Biochemist: The target is a bacterial ChrR cupin-like domain-containing protein: MNLRNNSDLQWIHFTDDKGRFDYPINYSGAVLSVQDDGHIDLLYRWEPDSYCHFHRHVCHTTSTVLQGELHVTDVDADGQTGEKRVRMAGDYAAKDPGDVHMEHGGPDGAVVLFHLYAPDGKLADFLGPDGEVLTTITLEDMTTGRIAQQAA

The starting minibinder is: MSEVERAKRDYKELVLKLLREYDERFPNGGSNPGMRAFLEILVELKRETTRLVARLEEEERRRRR

Here is the predicted structure of the unmutated complex.
């Protein structure tokens, strides 16, 4: 199944242009649907062995892995890494606002379907290596392709 | 096995079945509009499952009072 390369989707690419992290950040997101009441559906893809930004969820989020493997490390309020797990295709997860974690794609990357409930349009805080908020990613950022330079 | 765990397992089995059936029907990946329509089906299934899981968790909390 070629979920990764659907050209009808508007893929927003995320990288670490300023070199803030010592691991590769290389993933993309695309908006599938937006409802007026704040329900948002997104498709995310991770490149092989590549990470998303260190981030904190600011809205209720559910997800299902559709392809590949998603490796997850939870991070607590003190910055300590917690449980590590691998999510396979079909695996369902729900996250409350405030959860902090790091995720990366397995050897074949990952494709993940997300649902967010974000009536204020705020999706996640991108964090620096010391836990400082670099930027808050919004629905507008995902629909216009504009990404805050500090997060990139 | 709890009702929540059963619901998540049933959801996973259905998602995997739908992904397999899509690949069997469209071995060359299908069209972009067809793929988008398929994703919309998965979106609705996930929303329904999220509501079911939330209801089951609330029922379990009430029974433990």

Structural biologist: Every structure here is a computed model of target and binder, and every outcome is a prediction rather than a measurement.

Biochemist: With the starting design as the parent, how does K12N+R36Y+K46N fare?

Structural biologist: It is inferior by the score. In the binder's first helix, N12 trades a salt bridge to target D91 for a hydrogen bond to the backbone of target Y92. In the second, Y36 extends its contacts along the target's N-terminal loop, while N46 keeps the hydrogen bond to target T62 but no longer reaches Y92, L113 or H115. Any of the three could be responsible.

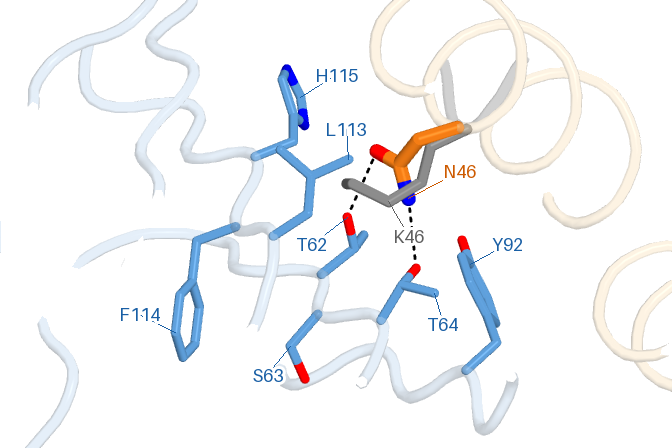
K46N near target T62, Y92, L113 and H115, with the old side chain gray, the new one orange and target residues blue. Only one of the repeated predictions is pictured each time, with dashes for its possible hydrogen bonds; only those that persist from model to model count as bonds in the text.

Biochemist: What about F38H+T50F, both in the second helix?

Structural biologist: The pair is predicted to destabilize the complex, so the parent stays. Neither residue at binder position 38 has a steady target contact. F50 rests against target H39 and H115 but cannot make threonine's hydrogen bond to Y92. That loss may matter, or histidine may suit the binder's own packing less well.

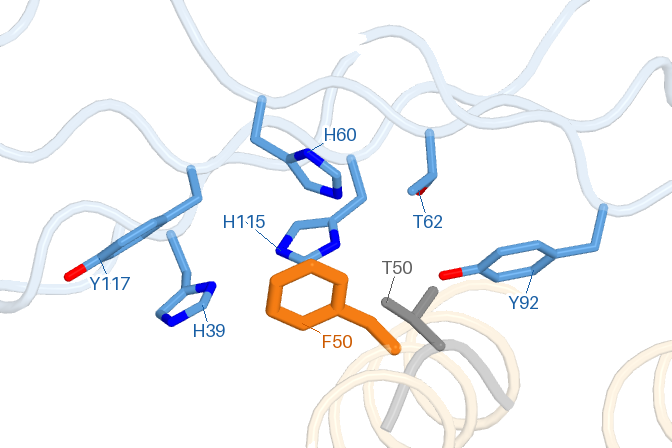
T50F with target H39, Y92 and H115.

Biochemist: And L39D+K46R?

Structural biologist: That variant is inferior by the score, and the binder shifts position. Its L39 sits against target L3 and L43, whereas D39 only grazes target R4. R46 forms a salt bridge with target D41 but gives up T62, Y92 and L113. I suspect a carboxylate is poorly suited to the leucine patch, though the two mutations aren't separated.

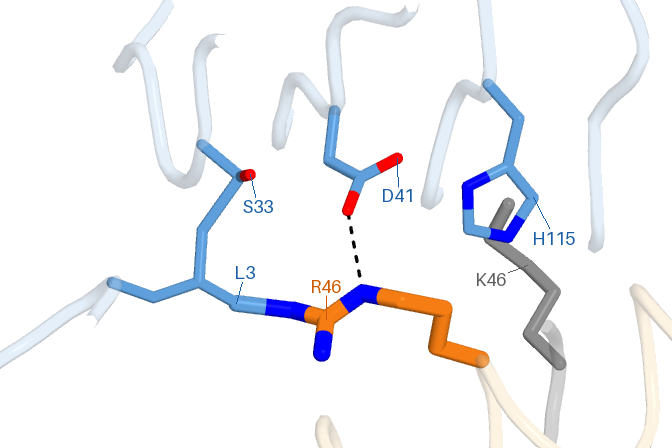
K46R near target D41 and H115, with the old binder laid onto the new pose.

Biochemist: What comes of L19W+N32D+T50Y?

Structural biologist: The score is about level, and the parent is kept. Binder W19 retains target M1 and L66 and adds V111 and a hydrogen bond to Q67. D32 hydrogen-bonds to target N6 and S7, and Y50 swaps the bond to target Y92 for packing on H39, T62 and H115. Losses elsewhere, including binder K12's salt bridge, may offset the gains.

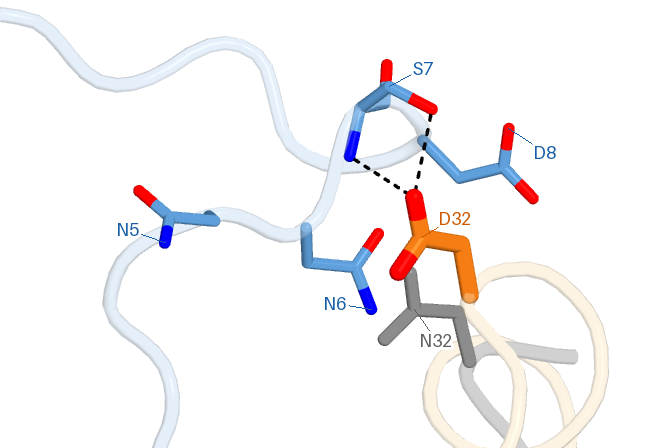
N32D beside target N5, N6, S7 and D8.

Biochemist: How about Y11K+F38D+L39Y?

Structural biologist: It is predicted to destabilize the complex greatly, and no reliable pose emerges. In the parent, Y11 hydrogen-bonds to target T64 and lies against Y92, while binder L39 covers the leucine patch. Disturbing the contacts of both helices at once is a plausible cause, but I have no new contacts to check.

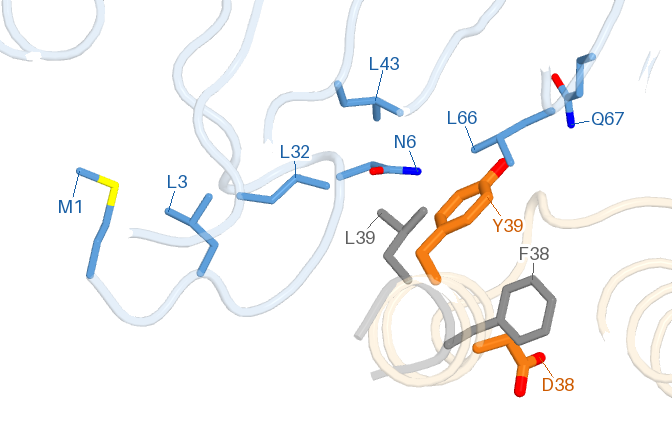
L39Y and F38D with target M1, L3, L43 and L66.

Biochemist: What does N32H+P33Q+V43A do?

Structural biologist: Predicted stability is essentially unchanged, so the parent stands. Binder H32 keeps a hydrogen bond to target S7 and adds backbone bonds with N6 and S7. Q33, like the proline, only brushes target D8. A43 still meets target D41 and L113, so valine's extra methyl groups seem dispensable.

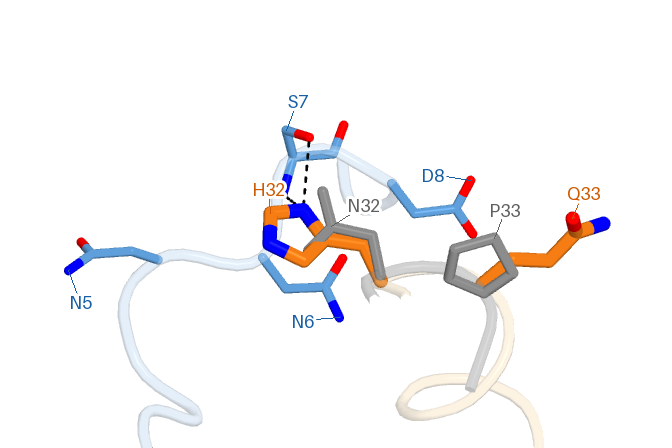
N32H and P33Q beside target N6, S7 and D8.

Biochemist: And L19H+L42Y?

Structural biologist: It ties with the parent by the score and isn't adopted. Binder H19 preserves the contacts with target M1 and L66 and hydrogen-bonds to the L66 backbone. Y42 stays on target L66 and also reaches M1. This region apparently accommodates rings with polar groups.

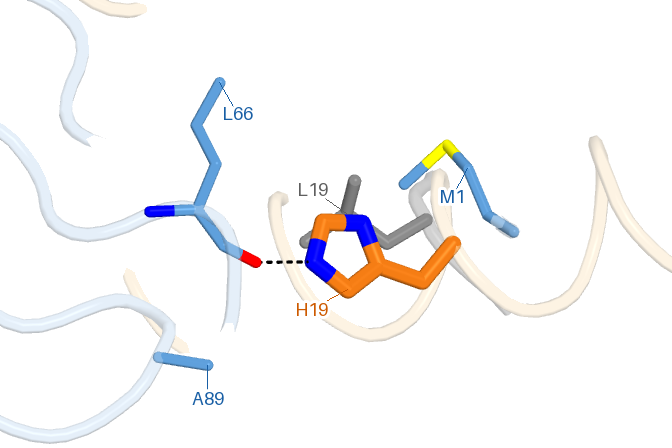
L19H with target M1, L66 and A89.

Biochemist: What happens with K12R+Y22D+K46N?

Structural biologist: The complex is predicted to be about as stable, and the parent remains. Binder R12 touches target G90 without the D91 salt bridge, and D22 adds a hydrogen bond to the backbone of target M1. N46 keeps target T62 and, this time, L113. So K46N need not be costly, which cautions against blaming it for the first variant.

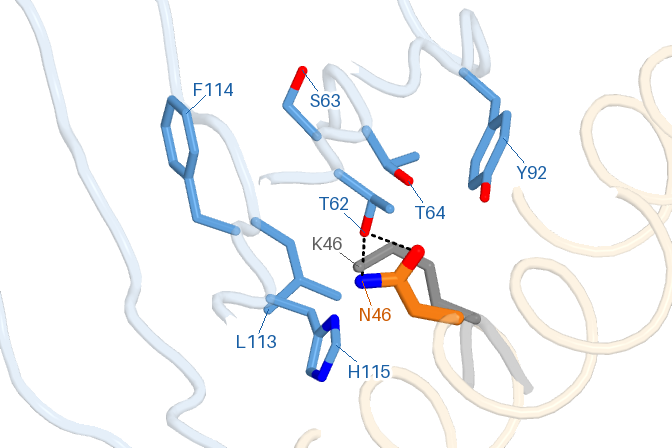
K46N with target T62, Y92, L113 and H115.

Biochemist: How does D23V+L39R come out?

Structural biologist: Far inferior by the score, with no dependable pose. The parent's D23 touches target M1, and its L39 lies on target L3 and L43. Arginine would put a charge among those leucines, as aspartate did, which may explain the result, although D23V could contribute.

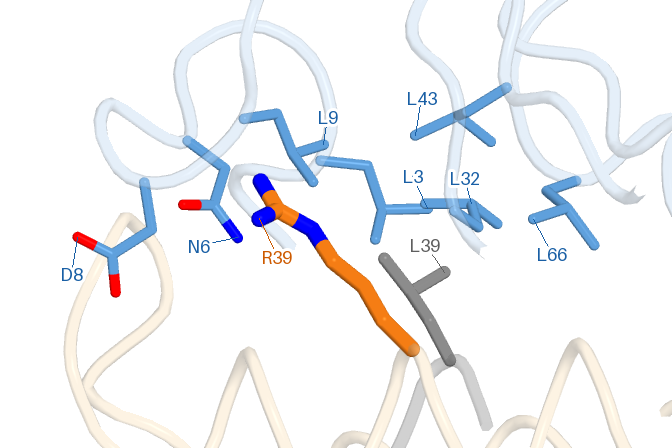
L39R near target L3, L32 and L43, with the variant laid onto the earlier design's pose.

Biochemist: What about Y22A+L39I+L42M?

Structural biologist: By the score it makes little difference, and the parent is retained. Binder A22 still touches target M1, while M42 only skims target L66 and L113. I39 keeps target L3 and exchanges L43 for L32. A leucine-sized aliphatic side chain seems to suit that patch even with different branching.

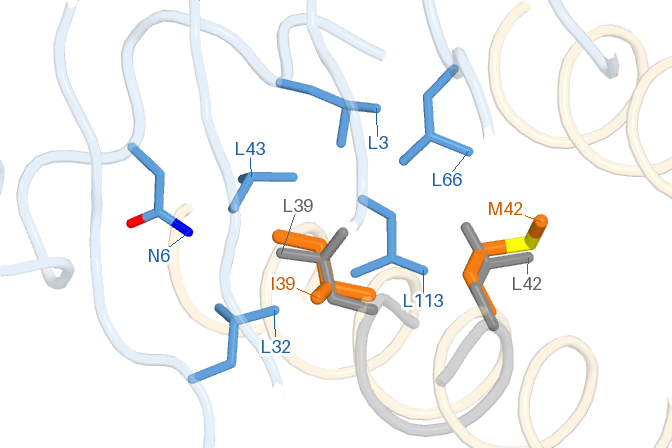
L39I and L42M with target L3, L32, L43 and L66.

Biochemist: And K12L+V15E+L16K, all in the first helix?

Structural biologist: They are predicted to destabilize the complex severely, leaving no trustworthy pose. In the parent, K12 pairs with target D91, V15 lightly touches target T64, L66 and G90, and L16 rests on target A89. Since the salt bridge has been lost before at no net cost, I suspect the new charges facing an uncharged surface.

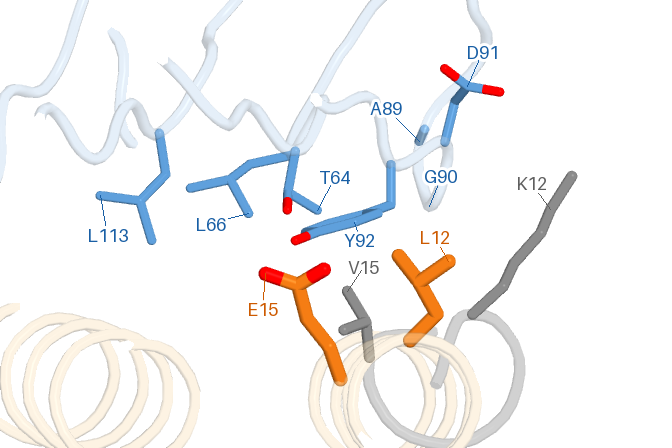
K12L and V15E with target T64, L66, G90 and D91.

Biochemist: What is the result for K12R+L42V+T50V?

Structural biologist: It is comparable by the score, so the parent continues. R12 again lacks the salt bridge to target D91, and V42 makes only glancing contact with target L66 and L113. V50 packs against target T62 instead of hydrogen-bonding to Y92, which binder T49 and V53 now touch. Neither polar link looks essential.

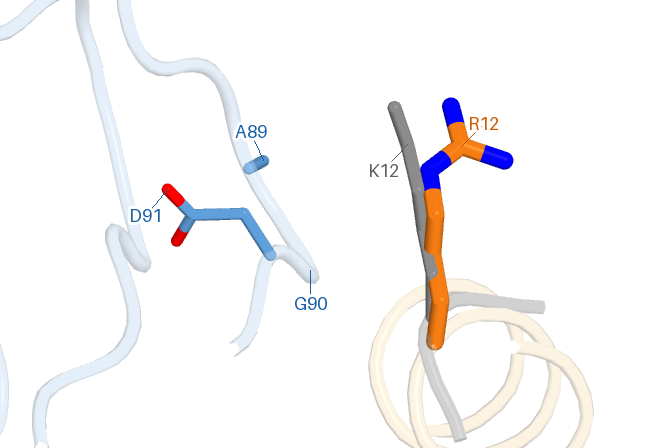
K12R with target A89, G90 and D91.

Biochemist: How does L42I+K46E+T50S compare?

Structural biologist: It is predicted neither to stabilize nor to destabilize the complex appreciably, and it isn't kept. Binder I42 stays on target L66, and S50 has only faint contact with target Y92 and H115. E46 comes close to the like charge of target D41, but hydrogen bonds to T62 and H115 may compensate.

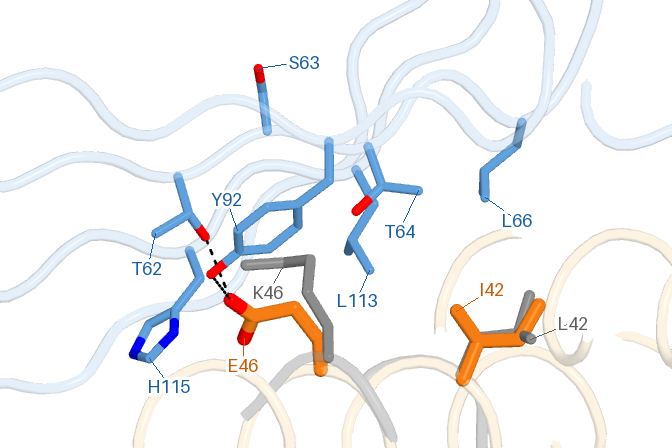
K46E and L42I with target T62, L66, Y92 and H115.

Biochemist: And Y22L+L42W?

Structural biologist: That one is far inferior by the score. Binder L22 loses steady contact with target M1, while W42 remains on target L66. The contacts don't explain so large a drop. Tryptophan might crowd the binder's helices, but tyrosine is tolerated there, so that is only a guess.

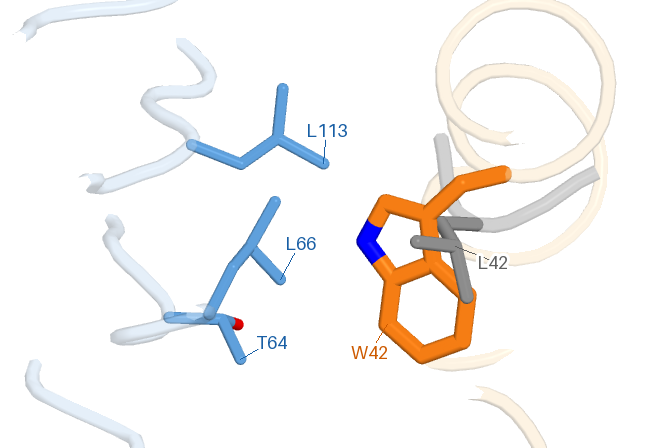
L42W with target T64, L66 and L113.

Biochemist: What does N32Q+E40I give?

Structural biologist: It is predicted to stabilize the complex and becomes the parent. Binder N32 hydrogen-bonds to target S7 and touches N6 and D8; Q32 instead makes backbone hydrogen bonds with N6 and S7. I40 replaces a glutamate lacking steady contact and just reaches target L32. Aspartate and histidine at binder position 32 make similar bonds in variants with no gain, so a nonpolar residue near the leucine patch may be what helps, though it isn't tested alone.

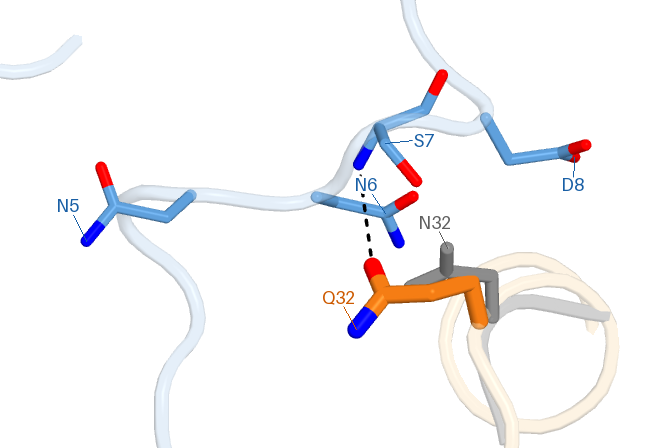
N32Q beside target N6, S7 and D8.

Biochemist: On that parent, what about Y11V+L16N+L19V?

Structural biologist: A large destabilization is predicted, with no credible pose. Valine cannot supply binder Y11's hydrogen bond to target T64 or its ring against Y92. Asparagine is more polar than the leucine on target A89, and V19 has less reach toward target M1 and L66. Together they probably strip away much of the first helix's hold.

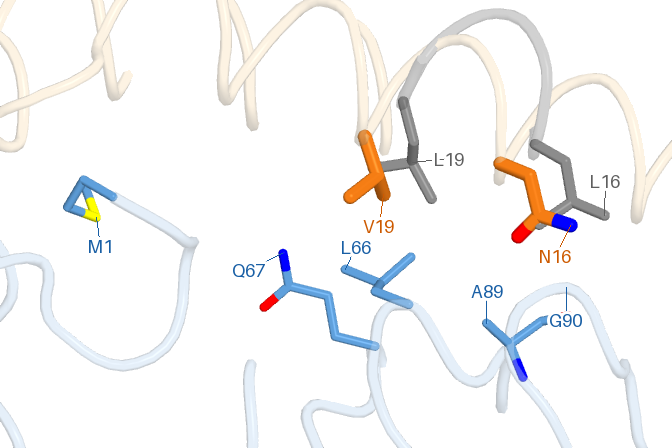
L19V and L16N with target M1, L66 and A89.

Biochemist: And P33R+V43A+V53I?

Structural biologist: This variant is superior by the score and takes over as the parent. Binder R33 still only brushes target D8, and A43 keeps target D41 and L113. I53 reaches target Y92, where valine has no steady contact. Binder R36, L39 and R47 also gain target D8, L32 and H115, respectively. V43A appears earlier in a neutral variant, so the added packing or arginine near an aspartate may matter more, but none is isolated.

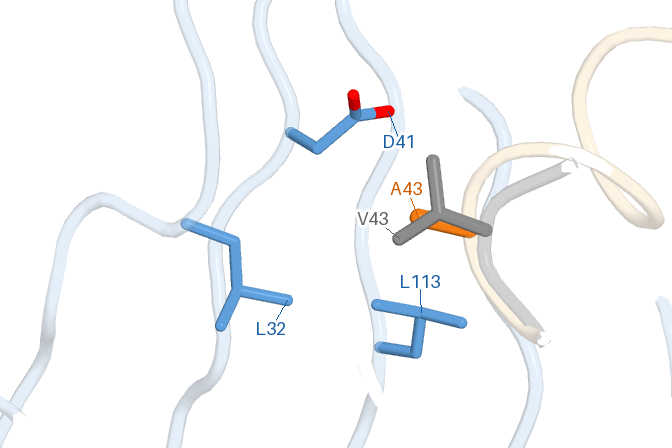
V43A with target L32, D41 and L113.

Biochemist: How does K8L+R47K do against this parent?

Structural biologist: It is much inferior by the score. Binder L8 stays against target Y92, but K47 loses arginine's salt bridge to target D41 and its contact with H115. The binder moves, and its Q32 lets go of target N6 and S7. The guanidinium's reach and hydrogen-bonding geometry may matter beyond its charge, although K8L could share the blame.

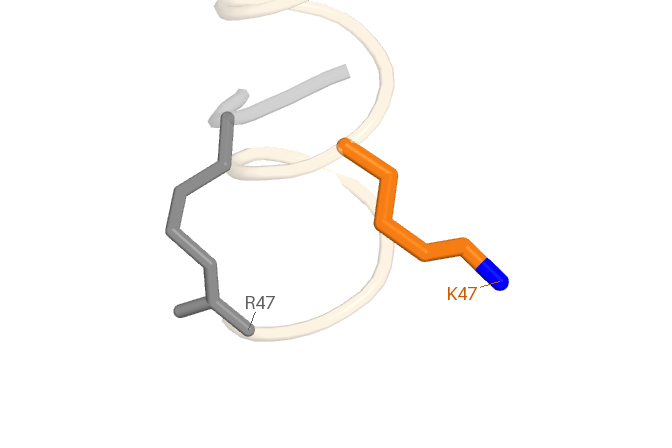
R47K, with the old binder laid onto the new pose and no target residue close enough to be drawn.

Biochemist: What about L39Y+A43V+R47Y?

Structural biologist: It is predicted to destabilize the complex sharply, so the parent stays. Binder Y39 keeps target L32 and L43 and adds L9 and L3, including a hydrogen bond to the L3 backbone. V43 has the same partners as alanine. Y47 keeps target H115 but loses the D41 salt bridge, and binder K46 loses its packing and backbone bond with target T62. The lost bridge or tyrosine's bulk at position 39 may outweigh the new contacts.

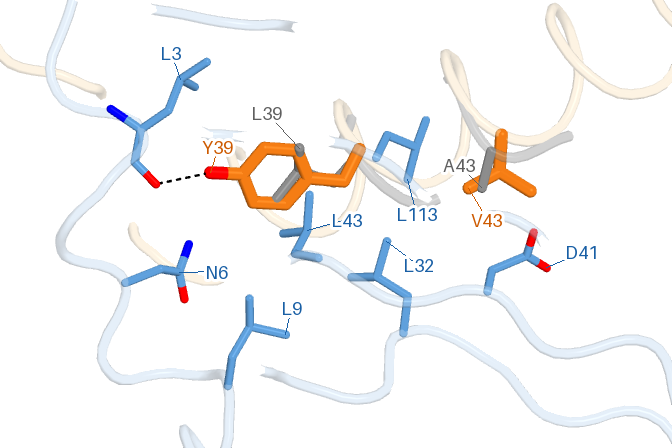
L39Y and A43V with target L3, L32, D41, L43 and L113.

Biochemist: Which design is best overall?

Structural biologist: The one carrying N32Q+P33R+E40I+V43A+V53I, which is superior to the start by the score and has a confidently predicted interface: MSEVERAKRDYKELVLKLLREYDERFPNGGSQRGMRAFLIILAELKRETTRLIARLEEEERRRRR

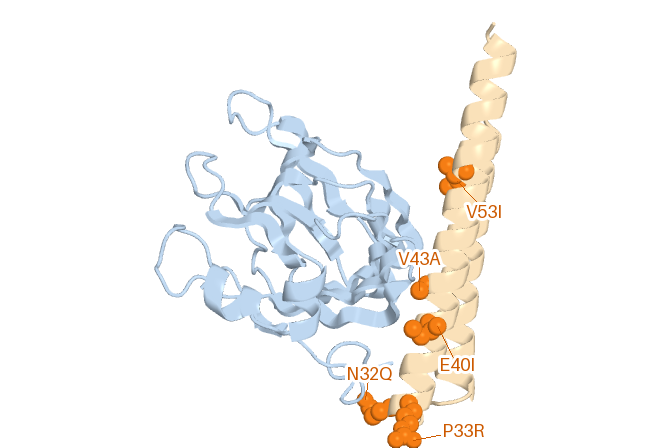
The whole final complex, with the target pale blue, the binder pale orange and side chains that differ from the start as orange spheres.

Biochemist: What does this target want from a binder?

Structural biologist: The predictions favor two helices laid across its strands and N-terminal loop, with the caveat that every variant combines mutations. On the binder's first helix, they favor tyrosine at 11 against target T64 and Y92, a nonpolar pair at 15 and 16, and enough bulk at 19 to reach target M1. On the second, they favor leucine or isoleucine at 39 for the target's leucine patch and arginine at 47 for target D41.

Around those, the best design has glutamine at 32 bonding to the target's loop, arginine at 33, alanine at 43, and isoleucines at 40 and 53, the latter on target Y92. Binder position 46 accepts several side chains that hydrogen-bond to target T62, while 12, 22, 42 and 50 allow some variety.

The predictions argue against a charge or tyrosine at 39, charges at 15 and 16, replacing Y11 or R47, and tryptophan at 42 combined with leucine at 22.